# Side-chain substitutions in a minibinder against a Nudix hydrolase domain-containing protein

The target was a Nudix hydrolase domain-containing protein.

Target sequence: MAIALSCGLVLLNEDAEILLAHATETRHWDIPKGAPEPGESDREAALRETREETGLVLAPHTLIELGRFALRRGKDVHLFATRLRRADISLNALICTSMFASYHSGRLIPEMDAYRWASADDVPHYASQSLARLFAVALPLAEIHARLLAAGR

Starting binder sequence: DPTPNFPYTLRYKYEFEGGGKKGKIEAEFHLTEEMYPLRAPYYKKQFKKSAARAERDFLESLKQ

Backbone model:
């Protein structure tokens, strides 16, 4: 059985809070992520999904690679990270241009409809159980933040 | 409950026809008070693009 792969971005601010996006019509908040398209590297996919789901355009060289992780049975994520100051992002101006048909109404709705910074303590309250476990165990946000600072970010 | 509160709803609908057939595209956007002035103009523009694409695809399908 093939393992599904998503490529995603961990975007932290100066307080080591992570940018999360609310998945429209769900209870979950997620990082920008999605499957690579044919001919696309995993880094390119993470950047494209970030642009589509938040409107943020990030330079590829600003990303550090975090690695590939099992998110759950049959699903891996390949993660990259970068750092921006909170003042450089207006959360209310972020916008998802990727649309899908609502399972309820059939109308087109954006895949993501709200954005927030989340501290490590907030993540379990907002993210899916599998994503929250990933950041609690394999990739503590403080350690990612330290790696970004060490890389000059 | 982590679900955001959205006091504003924008709905758009565009209908088109050709070859005795009809089509439509609809979109719905939920916004907080703070989002509304920043995103509403952009959502209107994005819907117009989606509607134009939907109409183009509909009309092209009639040629087949």
């Amino acid at each position: 059985m093939a393992i599904a792969l998503s490529c995603g971005l961990v975007l932290l601010n100066e307080d080591a809070e992570i940018l999360l996006a609310h998945a429209t019509e769900t209870r979950h908040w997620d990082i920008p992520k999605g499957a690579p398209e044919p001919g696309e590297s995993d880094r390119e996919a993470a950047l494209r999904e970030t642009r589509e789901e938040t409107g943020l355009v990030l330079a590829p060289h600003t990303l550090i690679e975090l690695g590939r992780f099992a998110l759950r049975r049959g699903k891996d994520v390949h993660l990259f990270a970068t750092r921006l100051r909170r003042a450089d992002i207006s959360l209310n101006a972020l916008i998802c241009t990727s649309m899908f048909a609502s399972y309820h109404s059939g109308r087109l709705i954006p895949e993501m409809d709200a954005y927030r910074w989340a501290s490590a303590d907030d993540v379990p309250h907002y993210a899916s159980q599998s994503l929250a476990r990933l950041f609690a165990v394999a990739l503590p946000l403080a350690e990612i933040h330290a790696r970004l600072l060490a890389a000059g970010r | 409950d982590p679900t955001p509160n959205f006091p504003y709803t924008l709905r758009y609908k565009y209908e088109f026809e050709g070859g005795g057939k009809k089509g439509k595209i609809e979109a719905e956007f939920h916004l907080t008070e703070e989002m509304y002035p920043l995103r509403a103009p952009y959502y209107k523009k994005q819907f117009k693009k989606s509607a134009a694409r939907a109409e183009r695809d509909f009309l092209e399908s009639l040629k087949q």

All structures were computed rather than measured, so every effect on binding is a prediction.

## 1. Pro2His, Ala27Gln and Leu38Ser

The variant carrying Pro2His, Ala27Gln and Leu38Ser was predicted to bind far more weakly than the starting design. In the starting binder, loop residue Pro2 lay against target Tyr126 and made a backbone hydrogen bond to target Trp29. Ala27, on the second strand, touched target Leu108, and Leu38, on the helix, met target Asn92 and Ala93. The variant could not be placed reliably on the target, and no single substitution could be blamed.

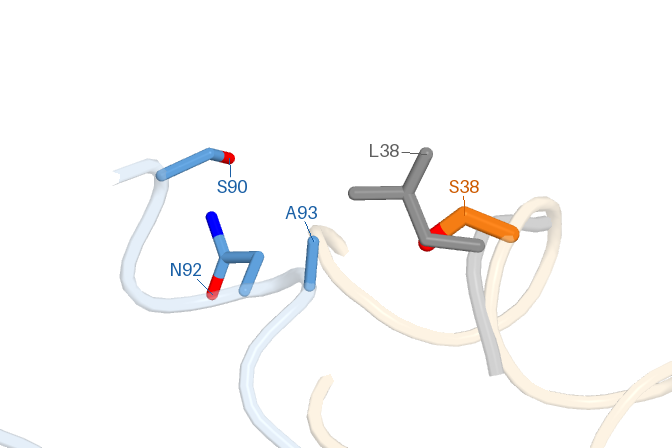
Leu38Ser, overlaid on the earlier design's pose, with the old side chain in gray, the new one in orange, and target Ser90, Asn92 and Ala93 in blue. The close-ups each come from a single predicted structure, whose polar contacts are dashed; the text follows the consensus of the predictions, so the two can differ.

## 2. Ser50Leu

With Ser50Leu in the binder's helix, predicted affinity increased greatly. Serine had made no steady contact with the target, whereas leucine rested against target Met99. Binder Arg39 also gained contact with target Asn92. The larger, nonpolar side chain probably helped by covering methionine surface that a small hydroxyl-bearing residue could not reach. This variant became the best design so far, and Leu50 was carried forward.

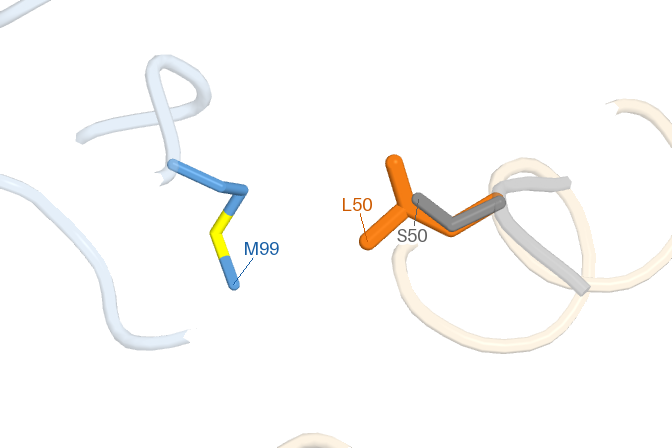
Ser50Leu shown with target Met99.

## 3. Phe6Arg and Glu26Asp

Together, Phe6Arg and Glu26Asp scored far below the best design so far. Binder Phe6 had covered target Asp113 and Ala114, while binder Glu26 lay along target Arg107 and paired its backbone with that of target Leu108. Arginine replaced an aromatic ring with a flexible cation, and aspartate shortened the acid's reach. Either might have mattered, but the modeled complex was too uncertain to tell.

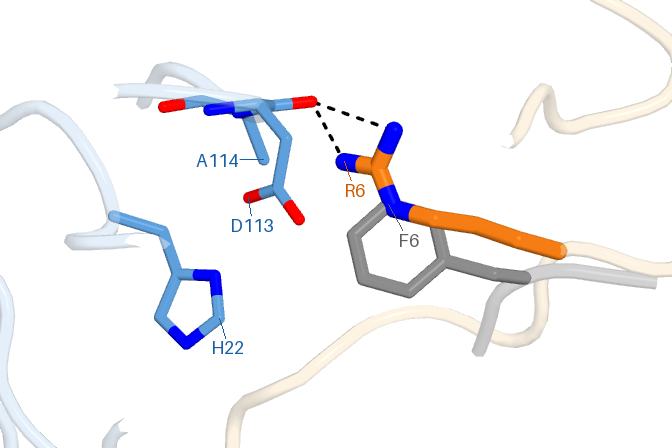
Phe6Arg shown with target His22, Asp113 and Ala114.

## 4. Tyr42Lys

Tyr42Lys, in the binder's helix, was predicted to diminish binding sharply. The tyrosine had only grazed target Ile95, and the lysine variant had no dependable binding position. So light a contact did not explain so large a loss. One possibility is that the new positive charge was poorly tolerated one helical turn from binder Arg39.

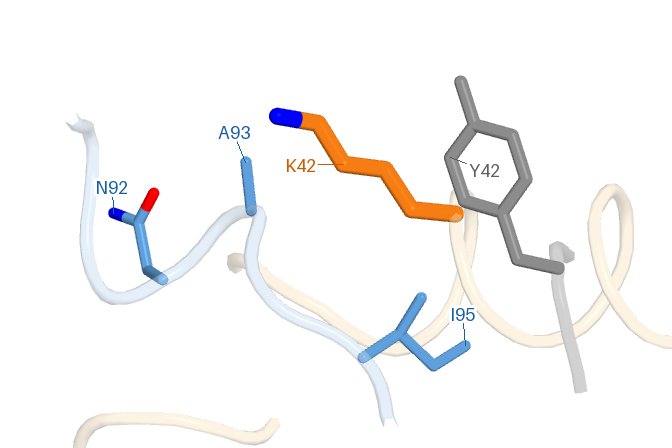
Tyr42Lys alongside target Asn92, Ala93 and Ile95.

## 5. Leu38Thr

Leu38Thr left predicted affinity about the same. Leucine had touched target Asn92 in the best design so far, and threonine touched both Asn92 and Ala93. Binder Glu34 gained a backbone hydrogen bond to target Asn92, while binder Arg39 lost its packing there. This helix position apparently tolerated a smaller, more polar side chain without benefiting from it, and Leu38 was kept.

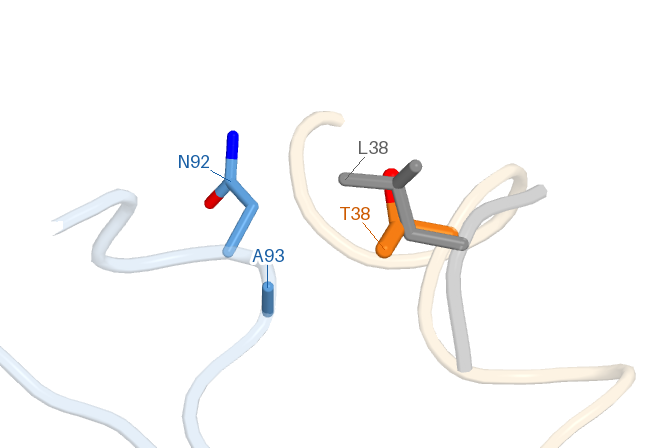
Leu38Thr alongside target Asn92 and Ala93.

## 6. Gln46Arg

The helix substitution Gln46Arg was inferior by the score. Glutamine had rested against target Thr97. Arginine kept that contact and added a hydrogen bond to the Thr97 backbone, so the contacts alone did not account for the decline. The cost of drawing a charged group out of water may have exceeded what the new bond returned.

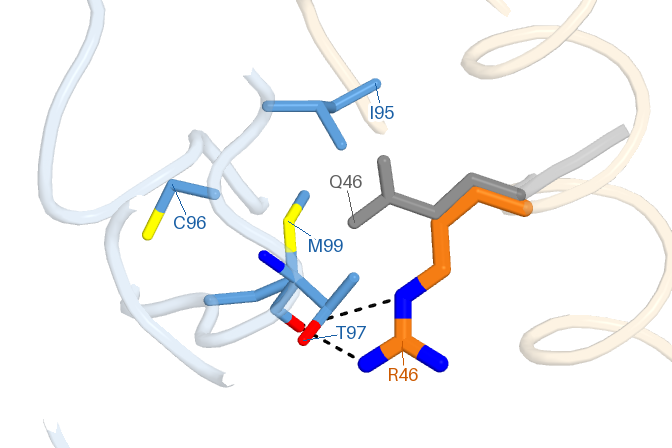
Gln46Arg with target Ile95, Cys96, Thr97 and Met99.

## 7. Arg11Asn, Tyr42Lys and Gln46Leu

Combining Arg11Asn, Tyr42Lys and Gln46Leu decreased predicted affinity steeply. Arg11, on the binder's first strand, had sat near the like charge of target Arg107. Binder Tyr42 had brushed target Ile95, and binder Gln46 had met target Thr97. No trustworthy arrangement emerged for the variant. Tyr42Lys was a plausible cause, given variant 4, but the effects of its companions could not be separated.

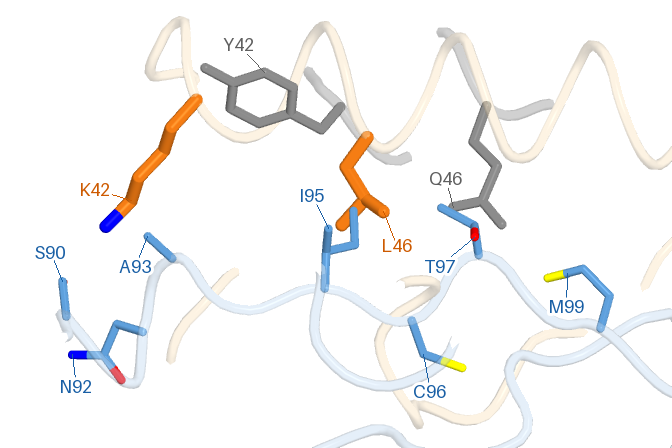
Gln46Leu and Tyr42Lys, overlaid on the earlier design's pose, with target residues including Ala93, Ile95, Thr97 and Met99.

## 8. Pro4Phe

With Pro4Phe in its N-terminal loop, the binder was predicted to bind much more weakly. Proline had nestled among target His22, Trp29 and Ala114. Phenylalanine retained Trp29 and Ala114 but lost His22. Binder Phe6 also slipped off target Ala114, although binder Leu38 gained target Ala93. The compact proline ring probably both fitted this site and held the loop in a useful shape.

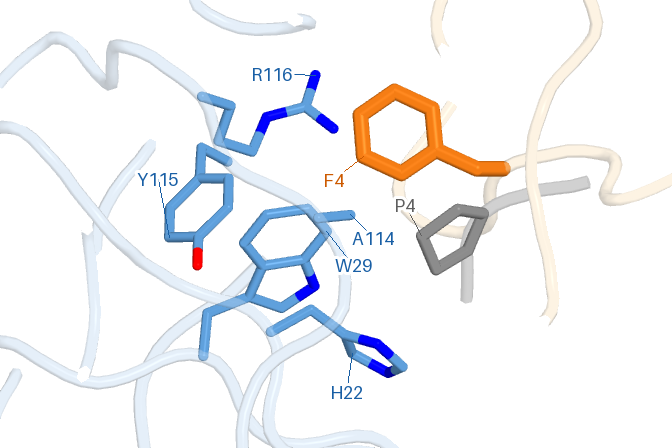
Pro4Phe with target His22, Trp29, Ala114, Tyr115 and Arg116.

## 9. Glu34Ile

Glu34Ile, near the start of the binder's helix, scored below the best design so far. Glutamate had made only marginal contact with target Asn92, and isoleucine sat more fully against it. Binder Tyr42 gained target Thr97, while binder Arg39 lost its packing against Asn92. A branched hydrocarbon may have been a poor partner for that polar amide, or less favorable than glutamate at the beginning of a helix.

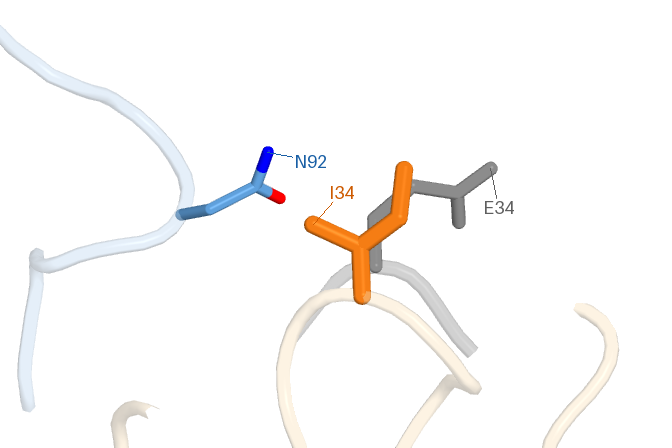
Glu34Ile shown with target Asn92.

## 10. Phe6Tyr and Ala27Met

The pair Phe6Tyr and Ala27Met was far inferior by the score. Binder Phe6 had lain over target Asp113 and Ala114, and binder Ala27 against target Leu108. Both substitutions added bulk at existing contacts, so crowding was a reasonable guess, but the variant's placement was too doubtful to confirm it.

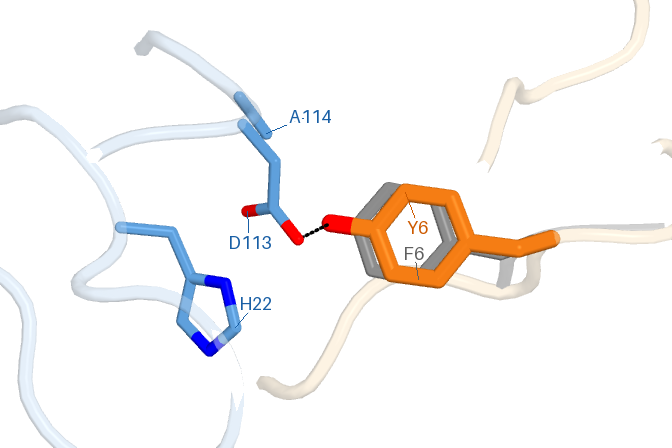
Phe6Tyr alongside target His22, Asp113 and Ala114.

## 11. Arg11Asn, Pro37Glu and Gln46Leu

Arg11Asn, Pro37Glu and Gln46Leu were jointly predicted to diminish binding greatly. Binder Arg11 had been close to target Arg107 and binder Gln46 had touched target Thr97, whereas Pro37 in the helix had no persistent target contact. The new complex could not be modeled with confidence. Proline restricts the backbone, so its removal might have altered the helix, but this variant did not isolate that effect.

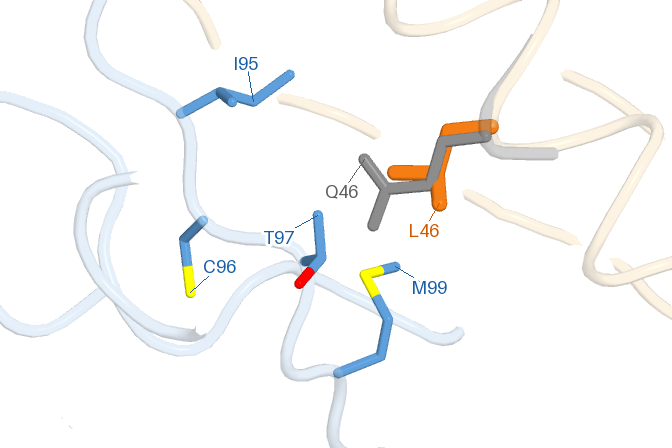
Gln46Leu, overlaid on the earlier design's pose, with target Ile95, Cys96, Thr97 and Met99.

## 12. Phe6Lys

Predicted affinity decreased sharply with the loop substitution Phe6Lys. Lysine stayed against target Asp113 and formed a salt bridge with it, but gave up phenylalanine's contact with target Ala114. Elsewhere, binder Leu38 gained target Ala93 and binder Arg39 lost its packing against target Asn92. The charge pair seemingly could not replace the broad nonpolar face of the ring.

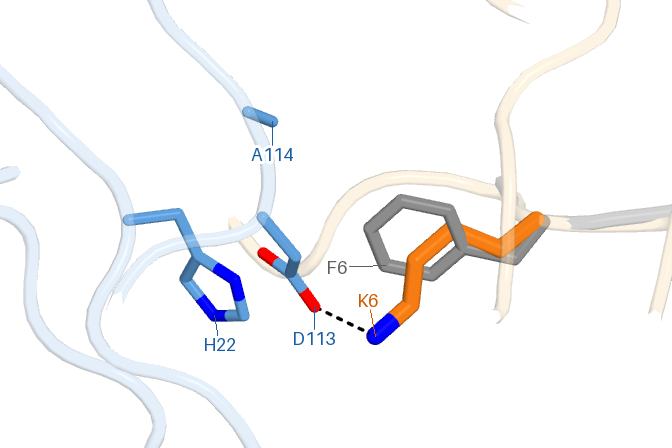
Phe6Lys with target His22, Asp113 and Ala114.

## 13. Phe6Tyr

The variant with Phe6Tyr alone was predicted to bind more weakly. Tyrosine remained against target Asp113 and hydrogen-bonded to it and to target His22, but lost target Ala114. Binder Arg39 again lost its packing against target Asn92. The decline was smaller than with lysine, suggesting that the ring was useful and that added polar bonds did not make up for poorer nonpolar packing.

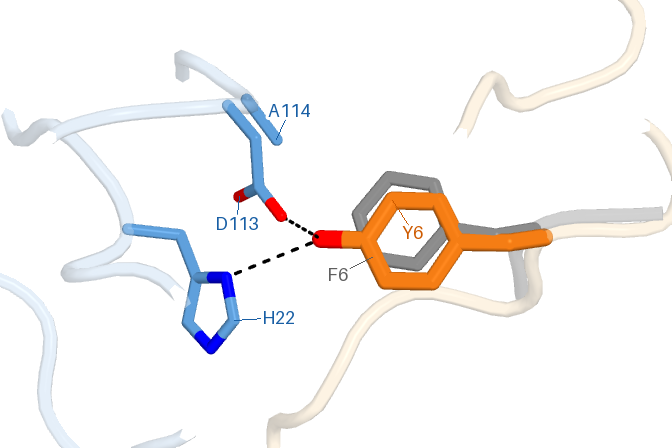
Phe6Tyr shown with target His22, Asp113 and Ala114.

## 14. Pro2Gln and Glu34Ser

Pro2Gln with Glu34Ser scored below the best design so far. Binder Gln2 preserved the backbone hydrogen bond to target Trp29 and the contact with target Tyr126, adding a hydrogen bond to the latter, but lost proline's contact with target Arg27. Binder Ser34 hydrogen-bonded to target Asn92, which glutamate had only skimmed. Binder Leu38 and Arg39 gained target Ala93 and Ile95, respectively. These gains left the decline unexplained, though a looser loop or a less stable helix could have contributed.

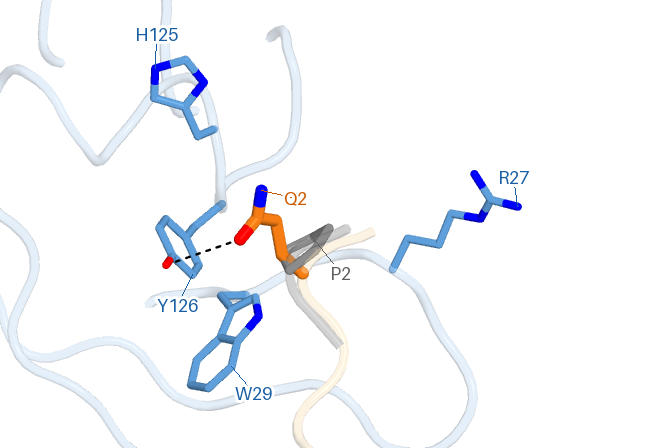
Pro2Gln with target Arg27, Trp29, His125 and Tyr126.

## 15. Glu28Ile and Tyr43Ile

A large decrease in predicted affinity followed Glu28Ile and Tyr43Ile. Binder Glu28 had lain along target Arg107, forming a salt bridge, and its backbone had bonded to that of target Leu108. Binder Tyr43 had leaned on target Ile95. Isoleucine could supply neither the negative charge nor the aromatic surface. With no reliable model of the complex, the share of each loss remained unknown.

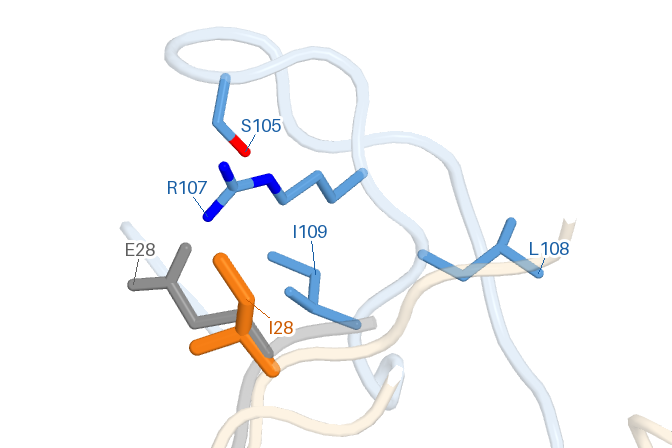
Glu28Ile with target Ser105, Arg107, Leu108 and Ile109.

## 16. Ala27Leu

Ala27Leu, on the binder's second strand, was far inferior by the score. Leucine touched target Leu108 as alanine had, and binder Glu28 gained target Ile109. However, binder Leu50 lost target Met99, and binder Arg39 lost both its hydrogen bond to the target Leu91 backbone and its packing against target Asn92. The larger side chain probably acted as a wedge, shifting the helix away from its partners.

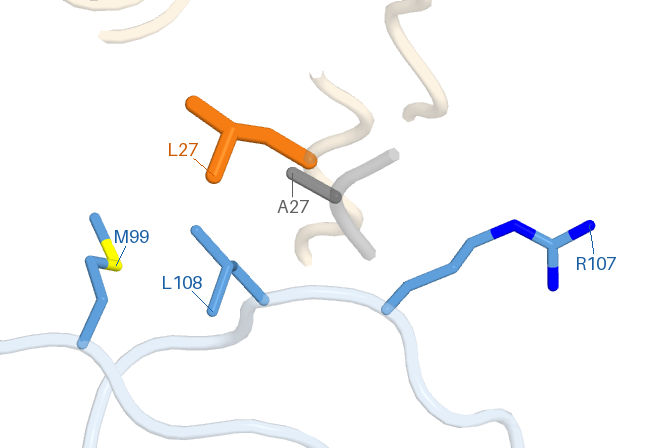
Ala27Leu alongside target Met99, Arg107 and Leu108.

## 17. Glu26Lys and Met35Gln

The variant with Glu26Lys and Met35Gln was predicted to bind far more weakly. Binder Glu26 had rested against target Arg107, so lysine would be expected to introduce repulsion. Met35, in the binder's helix, had touched target Asn92, and glutamine made that position more polar. The binding geometry was unresolved, so neither change could be singled out.

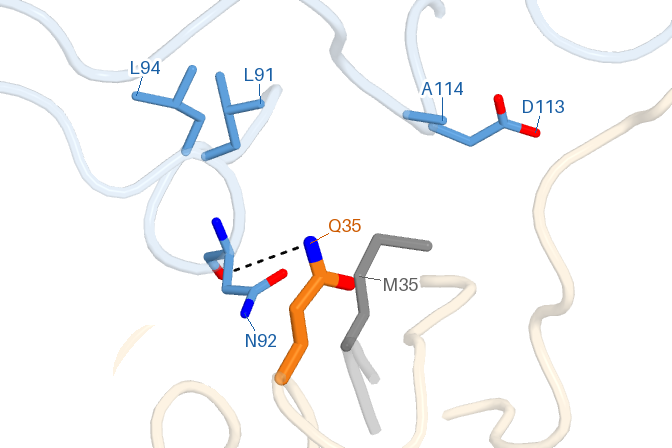
Met35Gln with target Leu91, Asn92, Leu94, Asp113 and Ala114.

## 18. Arg11Asn, Gln46Leu and Arg53Lys

Arg11Asn, Gln46Leu and Arg53Lys were together predicted to boost binding. Neutral Asn11 made only glancing contact with target Arg107, presumably relieving the repulsion between arginines. Binder Leu46 kept the contact with target Thr97, whose methyl group may suit a nonpolar partner. Neither residue at binder position 53 engaged the target steadily. Binder Leu38 gained target Ala93, while binder Phe6 lost target Ala114.

No substitution could be credited alone, and all three were carried forward into the new best design so far. Because variants 7 and 11 also contained Arg11Asn and Gln46Leu, this result cast suspicion on Tyr42Lys and Pro37Glu in those combinations.

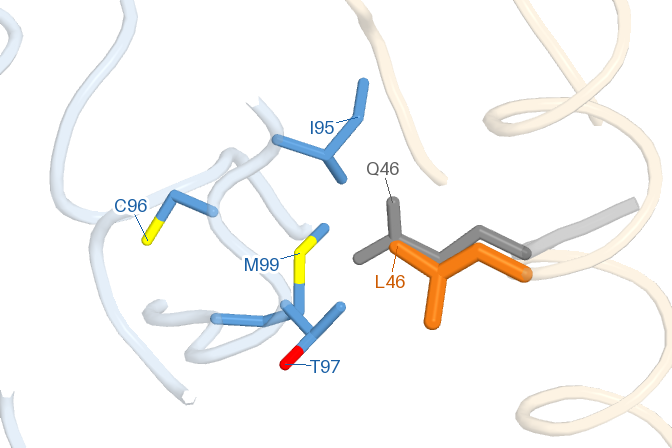
Gln46Leu with target Ile95, Cys96, Thr97 and Met99.

## 19. Arg39Lys and Tyr42Lys

With Arg39Lys and Tyr42Lys in its helix, the binder was predicted to bind more tightly than variant 18. Arg39 had hydrogen-bonded to the backbones of target Leu91, Asn92, Leu94 and Asp113 and touched target Ile95 and Tyr115. Lys39 kept only the Leu94 bond and settled against target Asn92 and Ala93. Binder Lys42 retained tyrosine's contact with Ile95 and added a hydrogen bond to the Ala93 backbone. Binder Pro2 and Phe6 regained target Arg27 and Ala114, respectively.

Both substitutions were kept. Tyr42Lys had scored poorly alongside Arg39, so its effect appeared to depend on context. Lysine at position 39 may have left room for Lys42 to reach the target backbone, although Arg39Lys was never tested alone.

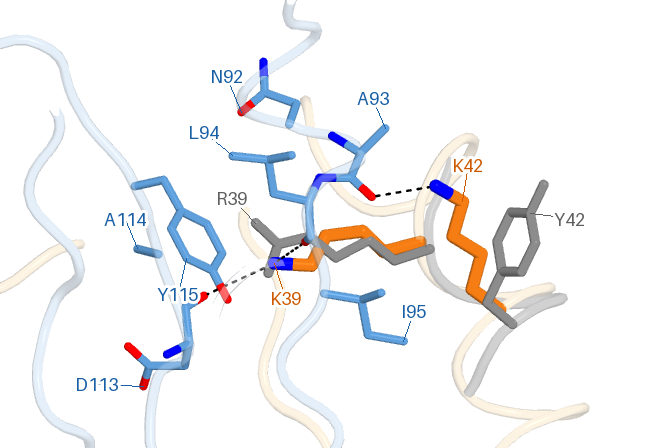
Arg39Lys and Tyr42Lys with target Asn92, Ala93, Leu94, Ile95, Asp113, Ala114 and Tyr115.

## What this target wants from a binder

Variant 19 was the best overall and scored far above the start. It carried Arg11Asn, Arg39Lys, Tyr42Lys, Gln46Leu, Ser50Leu and Arg53Lys, and its interface was modeled with confidence.

Final binder sequence: DPTPNFPYTLNYKYEFEGGGKKGKIEAEFHLTEEMYPLKAPKYKKLFKKLAAKAERDFLESLKQ

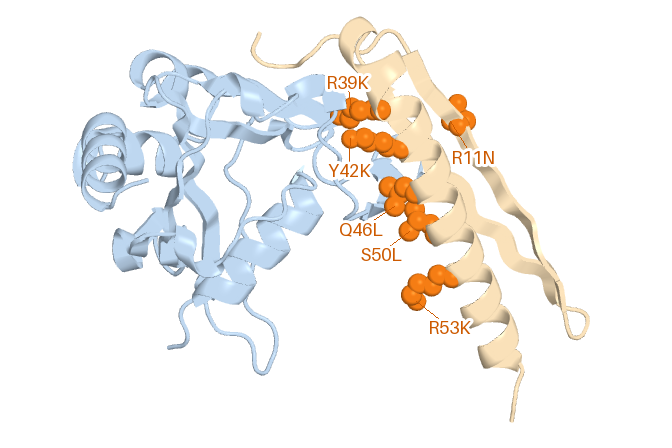
The whole final complex, with the target in pale blue, the binder in pale orange, and side chains that differ from the start as orange spheres.

In the binder's loop, the predictions favored prolines at positions 2 and 4, around target Trp29, and phenylalanine at position 6, over target Asp113 and Ala114. On the second strand, they favored a small Ala27 against target Leu108, flanked by Glu26 and Glu28, which paired with the Leu108 backbone and formed salt bridges with target Arg107. Binder Ile25 and Phe29 added nonpolar contacts but were never varied.

On the binder's helix, the clearest preference was for nonpolar Leu50 against target Met99. Binder Leu46 met target Thr97, Tyr43 met target Ile95 and Pro110, and Met35 and Leu38 flanked target Asn92, with threonine tolerated at position 38. Lysines at positions 39 and 42 were favored as a pair, bonding to the target backbone.

The predictions argued against bulk at binder positions 4 and 27, polar replacements for Phe6, isoleucine at 34, arginine at 46, Lys42 alongside Arg39, and probably positive charge near target Arg107. An added hydrogen bond or salt bridge was not by itself enough to raise predicted affinity.